The target is a GDSL-type esterase/lipase family protein from Enterobacteriaceae. Its site combines a largely hydrophobic N-terminal helix, the loop after it, and a more polar patch on neighbouring helices.

Target sequence: MKWIAKFTGISALIIVAAIYGYSVGKYEIFPYSVMYDLKKKISPSDGKIKRNPIYENKSSLYDTFTSKNDIVMFGDSYMEYGNWGDIFNMEISNRGIAGDDTLGMLARIDQAWKPNPKKVFIMAGINDIDKNIPSSVTIKNINDIALMLNQRGIEVYVNSVVYSGESQKKRNKYVTEINTKLKELSKHSGFTYINLNDVLAPSGVMLKSYSSDDTHLNSEGYKVWRDKLEPYMH

The starting minibinder, 74 residues long, meets this site with two helices: SEEKLRDLQEHIRFVESVMEAIDSLRREAKAEAPRSPDAAESAQLLRIAVTELVFLIDDLEDKEEQMKAEIAAQ

Structure prediction before any mutation:
Amino acid sequence: MKWIAKFTGISALIIVAAIYGYSVGKYEIFPYSVMYDLKKKISPSDGKIKRNPIYENKSSLYDTFTSKNDIVMFGDSYMEYGNWGDIFNMEISNRGIAGDDTLGMLARIDQAWKPNPKKVFIMAGINDIDKNIPSSVTIKNINDIALMLNQRGIEVYVNSVVYSGESQKKRNKYVTEINTKLKELSKHSGFTYINLNDVLAPSGVMLKSYSSDDTHLNSEGYKVWRDKLEPYMH
Amino acid sequence: SEEKLRDLQEHIRFVESVMEAIDSLRREAKAEAPRSPDAAESAQLLRIAVTELVFLIDDLEDKEEQMKAEIAAQ
């Protein structure tokens, strides 16, 4: 029976490949997921010839200095700018880098597991939108990050991408696309989806009380985030 | 054509039914995972399979919307 259980998973993957191939051929759809995975394998640093010096300095600090902590905050500027230790009165490893996208996070994913955490919280996607990375690619990268962390026994929590305020609202169509699929994936994947926008952006545009630049959160915005994360911090 | 759209919609429902069947197996394997390394590995492979079907359904639904728009323009 044990070897039958293993063949069940493999058989399912073969069936999926057959359905995928049939669908591509019959309905002339582009297999974005498969082609993107192949592109990453052939050229893992695709389109990322060089990172700015601030990114490289922050990344090197994470590589050089690591403490063991049960909780890691992994992501972009939203994660980097949070003073998480003070917010929760806990030892928390910050692995945020301002301006990072989901490809960059994949490239440094070992920085998320080096503290040997029990839980990793992810926030990513707004910079992918600004760089015109298709939503399907962003979603797949976040799911791949979660899978790699789960394979190490880590509980993964994915925060919704935050809707931007009025001056940046052109992003919000893509924020909706990403969040809708992340929520759906959480039903079938090994991560918990945390919706911040029911408070931060109840009408689909971030309230002015939470940000001065229509993008990054002020202290009131981080209080909302704290309250949303609190059930999972223990 | 409208016939092609109906055929695509039937295919989407078929893929959704396969995804649910695989997800049901994934949930069973996950429930057995604490007692069986093989069940834990199978749960992970089944999770990958469900995830790929979620992405395929998204691509098919994009095509469905394209076909609806083409028909509406006639």

All structures and binding changes here are computed, not measured in the lab. Substituted residues always belong to the binder, and the residues they touch belong to the target.

The first design puts glutamine in place of Arg47 and proline in place of Asp59. Arg47 rests on Leu147 and hydrogen-bonds to Asn150 and Ser189, while Asp59 only grazes the loop around Ile29. It would seem that the pair leaves predicted affinity higher, and this becomes the current lead. Gln47 stays on Leu147 and hydrogen-bonds to the Gly190 backbone, and Pro59 settles against Ile29. Removing a charge beside a hydrophobic loop may help, though either substitution could be responsible.

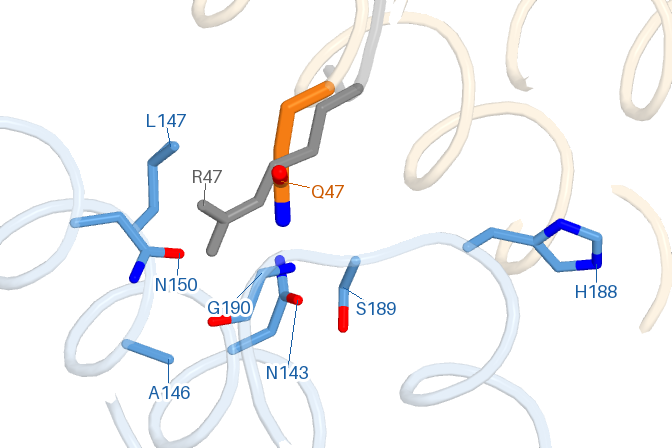
Glutamine (orange) in place of Arg47 (gray), with target residues including Leu147, Asn150, Ser189 and Gly190 in blue. The close-ups each come from a single predicted structure, whose polar contacts are dashed; the text counts only contacts that most of the models share.

The next design has phenylalanine in place of His11, histidine in place of Met19 and glutamate in place of Asp23. His11 lies against Tyr22 and Tyr27 and hydrogen-bonds to Ser23; the other two touch His188. Per the model, the set probably impairs recognition severely, so it is dropped. Phe11 keeps both tyrosines without the hydrogen bond, Glu23 stays on His188, and His19 hardly reaches it. The binder's Asp7 also loses Lys26 and Tyr27. Any of these losses could contribute.

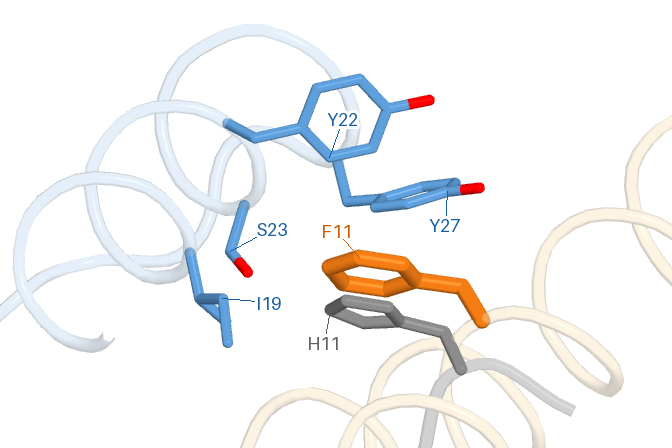
Phenylalanine in place of His11, beside the target's Ile19, Tyr22, Ser23 and Tyr27.

Histidine in place of Met19 is now paired with asparagine in place of Ser42. Met19 leans on His188, and Ser42 hydrogen-bonds to the Ala5 backbone. Grafting these onto the current lead greatly loosens its predicted grip, and neither is kept. The binder cannot be placed reliably, so there are no new contacts to interpret.

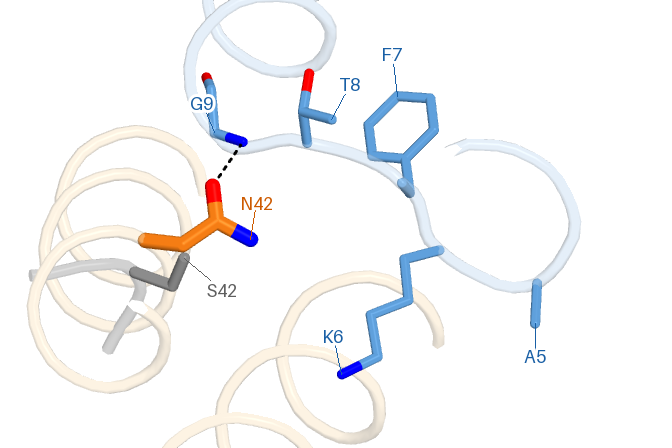
Asparagine in place of Ser42, with the target's Ala5 through Gly9.

Another design combines asparagine in place of Ser42, leucine in place of Gln44 and lysine in place of Gln47. Ser42 bonds to Ala5, Gln44 touches Gln151, and Gln47 contacts Leu147, Ser189 and Gly190. Put simply, this binder is expected to stick less tightly, and the lead stands. Asn42 adds a hydrogen bond to the Gly9 backbone, but Leu44 makes little contact, and Lys47 trades Leu147 and Gly190 for a bond to Asn150. The losses at 44 and 47 may outweigh the added bonds.

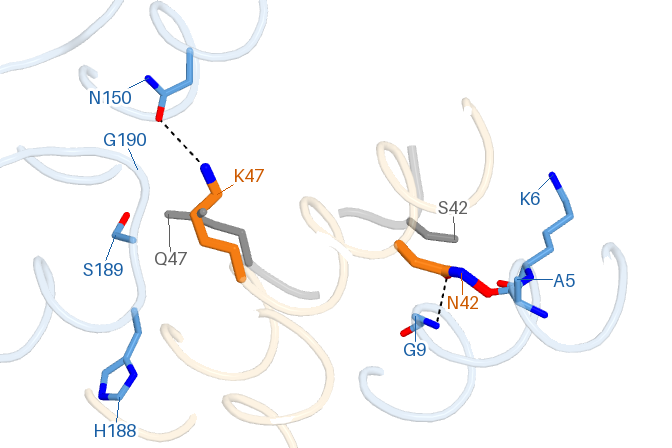
Lysine in place of Gln47 and asparagine in place of Ser42, with the target's Asn150, Ser189, Ala5 and Gly9.

Next come isoleucine in place of Leu53, which sits on Val16, and arginine in place of Lys63, which sits on Ile29. Upon these substitutions, the modelled complex forms less readily, so both are set aside. Both contacts persist, and Arg63 adds a hydrogen bond to the Tyr27 backbone, but the binder's Gln47 and Thr51 come away from Leu147 and Leu185, respectively. Even conservative changes may shift how a helix sits.

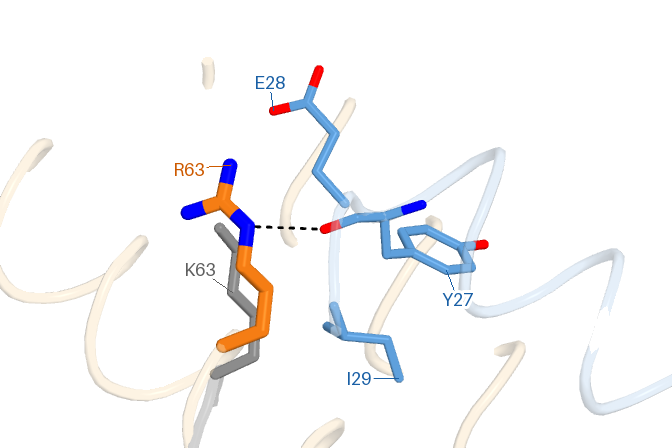
Arginine in place of Lys63, near the target's Tyr27, Glu28 and Ile29.

The following design carries isoleucine in place of Leu56 and phenylalanine in place of Pro59. Leu56 nestles among Ile19, Tyr20 and Ser23, and Pro59 touches Ile29. It would seem that this leaves computed affinity much lower, and the lead is unchanged. Phe59 spreads along Ile29 through Tyr32, yet Ile56 loses Ser23, and the binder's Glu52 and Phe55 both lose Ser33. The bulky ring or the beta-branched isoleucine may disturb the neighbouring fit.

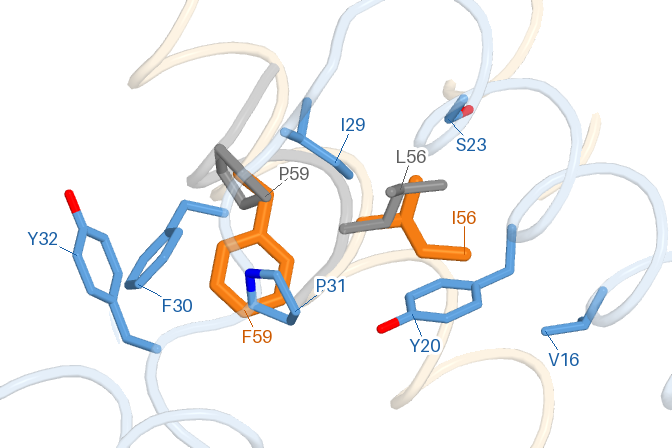
Isoleucine in place of Leu56 and phenylalanine in place of Pro59, with the target's Tyr20, Ser23 and Ile29 through Tyr32.

Asparagine in place of Ser42 is then tried with phenylalanine in place of Asp58. Ser42 bonds to Ala5, while Asp58 hydrogen-bonds to Tyr32 and forms a salt bridge with Lys181. Per the model, the pair probably enhances recognition, and it becomes the current lead. Asn42 bonds to the backbones of Ala5 and Gly9, and Phe58 lies against Tyr32, Lys181 and Glu184. Lysine and glutamate have nonpolar stems, so a charged patch can still seat a ring. Since Asn42 also appears in two rejected designs, Phe58 is the likelier contributor, though it is not tested alone.

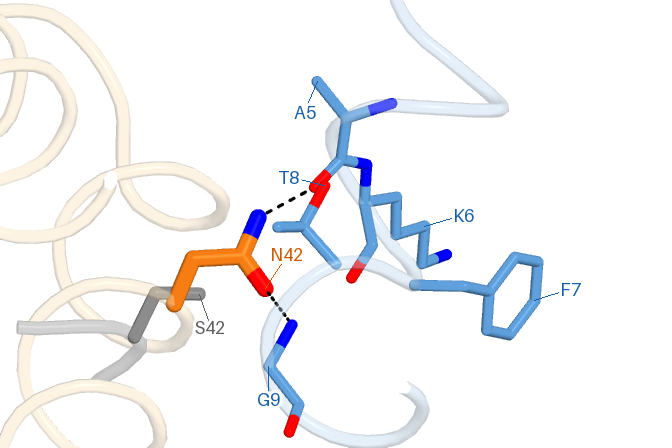
Asparagine in place of Ser42, alongside the target's Ala5, Lys6, Thr8 and Gly9.

On this lead, a design puts glutamate in place of Ile48, which touches Leu13, and aspartate in place of Phe58, which touches Tyr32, Lys181 and Glu184. Grafting them on sharply loosens the modelled grip, so the lead stays. Glu48 only brushes the target, and Asp58 offers just the Lys181 salt bridge. Lost nonpolar contact at either position could explain the drop.

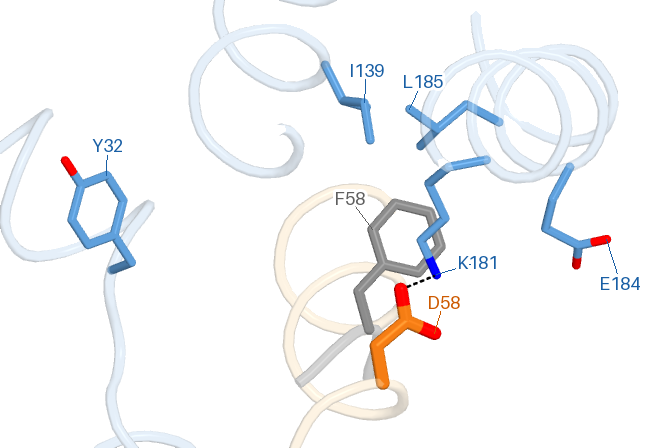
Aspartate in place of Phe58, with the target's Tyr32, Lys181 and Glu184.

Now take arginine in place of Val18 and leucine in place of Phe58. Val18 rests on Ile19, and Phe58 spans Tyr32, Lys181 and Glu184. Put simply, this binder is predicted to stick far less tightly and is discarded. Arg18 still touches Ile19, but brings a charge to a hydrophobic surface. Leu58 reaches only Lys181, suggesting that hydrophobicity alone may not replace the ring.

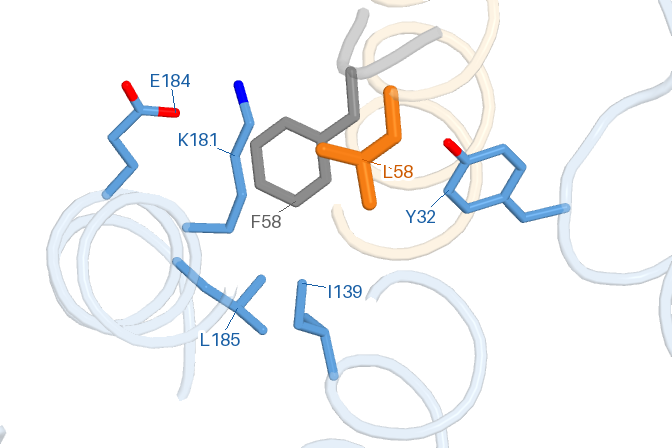
Leucine in place of Phe58, among the target's Tyr32, Lys181, Glu184 and Leu185.

Another design has phenylalanine in place of Glu20, which skims His188, and arginine in place of Leu46, which covers Thr8 and Gly9. Upon these changes, the complex is predicted to form less readily, and neither is retained. Phe20 gains contact with His188, but Arg46 scarcely meets the target helix, and the binder's Leu45 loses Leu13. A long, charged side chain probably suits this close helix contact poorly.

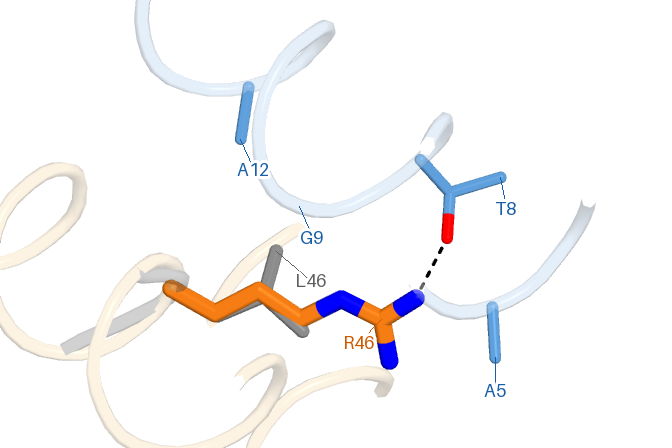
Arginine in place of Leu46, with the target's Ala5, Thr8, Gly9 and Ala12.

Lysine in place of Phe58 comes next, with leucine in place of Lys63. Phe58 contacts Tyr32, Lys181 and Glu184, and Lys63 contacts Ile29. It would seem that the two leave predicted affinity far lower, so the lead holds. Lys58 makes only glancing contact with the like-charged Lys181, and Leu63 moves to Tyr27. Each design that removes Phe58 fares much worse, which points to the ring despite the accompanying substitutions.

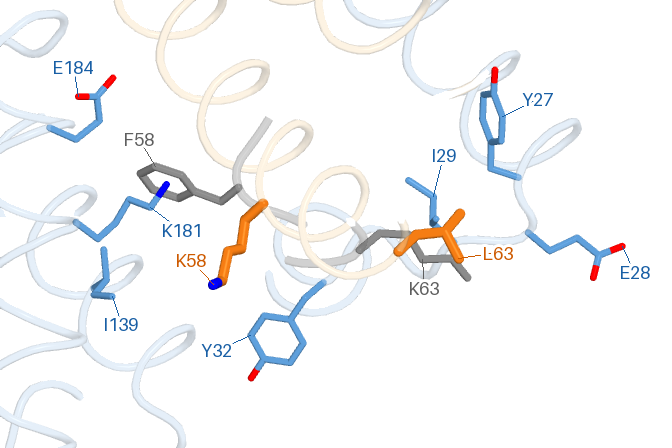
Lysine in place of Phe58 and leucine in place of Lys63, with the target's Tyr27, Ile29, Tyr32 and Lys181.

The next design uses tryptophan in place of Leu8 and leucine in place of Phe55. Leu8 touches Tyr27, while Phe55 sits among Tyr32, Lys140, Asn143 and Leu185 and shares a backbone hydrogen bond with Tyr32. Per the model, the pair probably impairs recognition, and it is not kept. Trp8 adds Ile29, but Leu55 retains only Lys140, and the binder's Asp7 loses its salt bridge to Lys26. Leucine may be too small to bridge the two parts of the site.

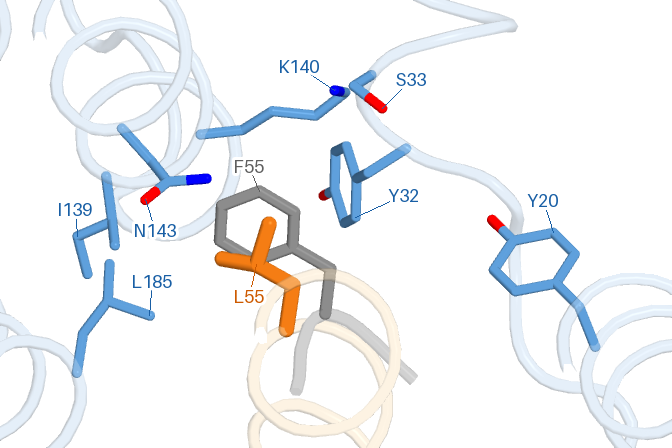
Leucine in place of Phe55, with the target's Tyr32, Lys140, Asn143 and Leu185.

Then come phenylalanine in place of His11, glutamate in place of Asp23 and glutamate in place of Ile48. His11 contacts Tyr22, Ser23 and Tyr27, Asp23 hydrogen-bonds to His188, and Ile48 touches Leu13. Grafting all three onto the current lead improves its predicted grip, and they are carried forward. Phe11 fits against Ile19, Tyr22, Ser23 and Tyr27, Glu23 keeps the His188 bond, and Glu48 largely leaves Leu13. Broader packing by Phe11 is a plausible cause, though not an isolated one. All three appear in earlier rejected designs, so those drops may owe more to His19 and to lacking Phe58.

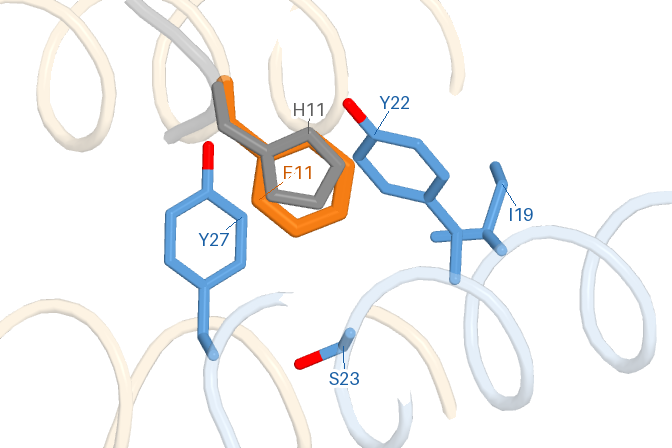
Phenylalanine in place of His11, with the target's Ile19, Tyr22, Ser23 and Tyr27.

The following design puts methionine in place of Phe11, lysine in place of Glu23 and glutamine in place of Asn42. Phe11 lies against Ile19, Tyr22, Ser23 and Tyr27, Glu23 hydrogen-bonds to His188, and Asn42 bonds to the backbones of Ala5 and Gly9. Put simply, this binder is expected to stick much less tightly, and none of the three is kept. Met11 holds only the two tyrosines. Lys23 still bonds to His188 and adds the Lys187 backbone, while Gln42 now bonds to the backbones of Lys6 and Gly9. Since both still find hydrogen-bond partners, losing the ring at 11 is a plausible cause, though the binder's Gln47 also loses its bond to the His188 backbone.

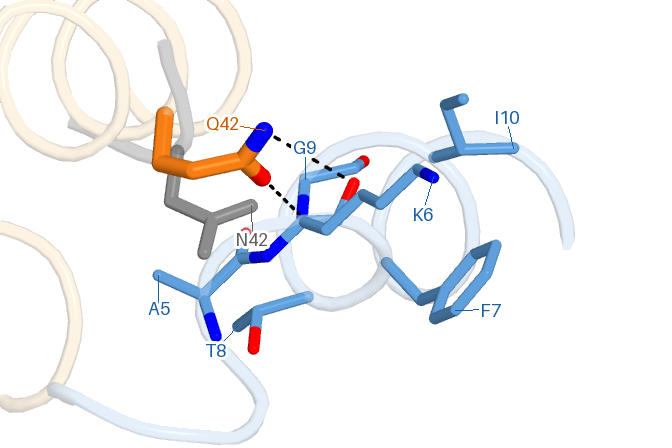
Glutamine in place of Asn42, with the target's Ala5, Lys6, Thr8 and Gly9.

A further design has histidine in place of Met19, which rests on His188, and glutamine in place of Leu25, which rests on Thr8. Upon these substitutions, the modelled complex forms far less readily, and the lead remains. His19 hydrogen-bonds to His188, but the binder's Glu23 loses its own bond there, and Gln25 hardly reaches Thr8. The new bond apparently does not make up for replacing two nonpolar side chains.

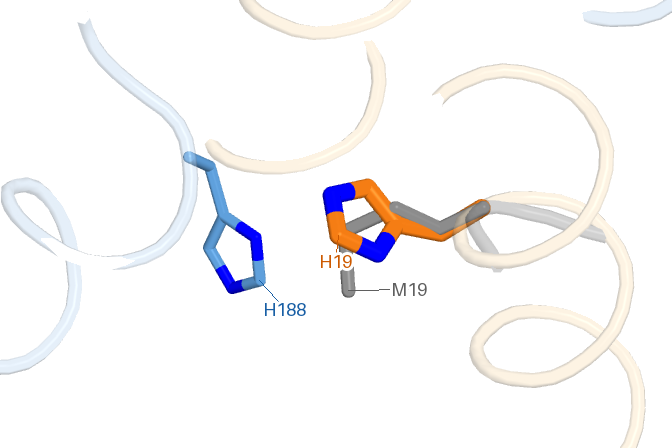
Histidine in place of Met19, beside the target's His188.

The best design overall carries Phe11, Glu23, Asn42, Gln47, Glu48, Phe58 and Pro59, and is predicted to bind far better than the start, with a confidently modelled interface.

Its sequence is: SEEKLRDLQEFIRFVESVMEAIESLRREAKAEAPRSPDAAENAQLLQEAVTELVFLIFPLEDKEEQMKAEIAAQ

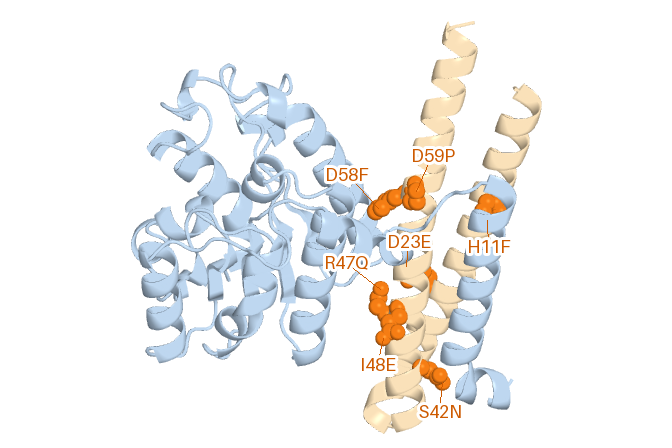
The whole final complex, with the target pale blue, the binder pale orange and the side chains that differ from the start as orange spheres.

For this target, the predictions favor a nonpolar binder face along the target's N-terminal helix: Phe11, Phe14 and Val18 on one binder helix, and Leu45, Leu46, Leu53 and Leu56 on the other. They favor aromatic rings at binder positions 55 and 58, linking the target's Tyr32 to its neighbouring helices, with compact Pro59 against the loop and Met19 against the target's His188. Polar side chains complete the fit: the binder's Asn42 and Gln47 bond to target backbone, Glu23 to His188, Glu52 to Tyr20 and Ser33, and Asp7 to Lys26 and Tyr27. Binder position 48 can tolerate glutamate.

The predictions disfavor designs that give up the ring at binder position 55 or 58, put histidine at 19, bring arginine to 18 or 46, or use isoleucine at 53 or 56. Because the substitutions come in groups, each of these preferences is an inference, best supported where it recurs with different partners, as for keeping Phe58 and avoiding His19.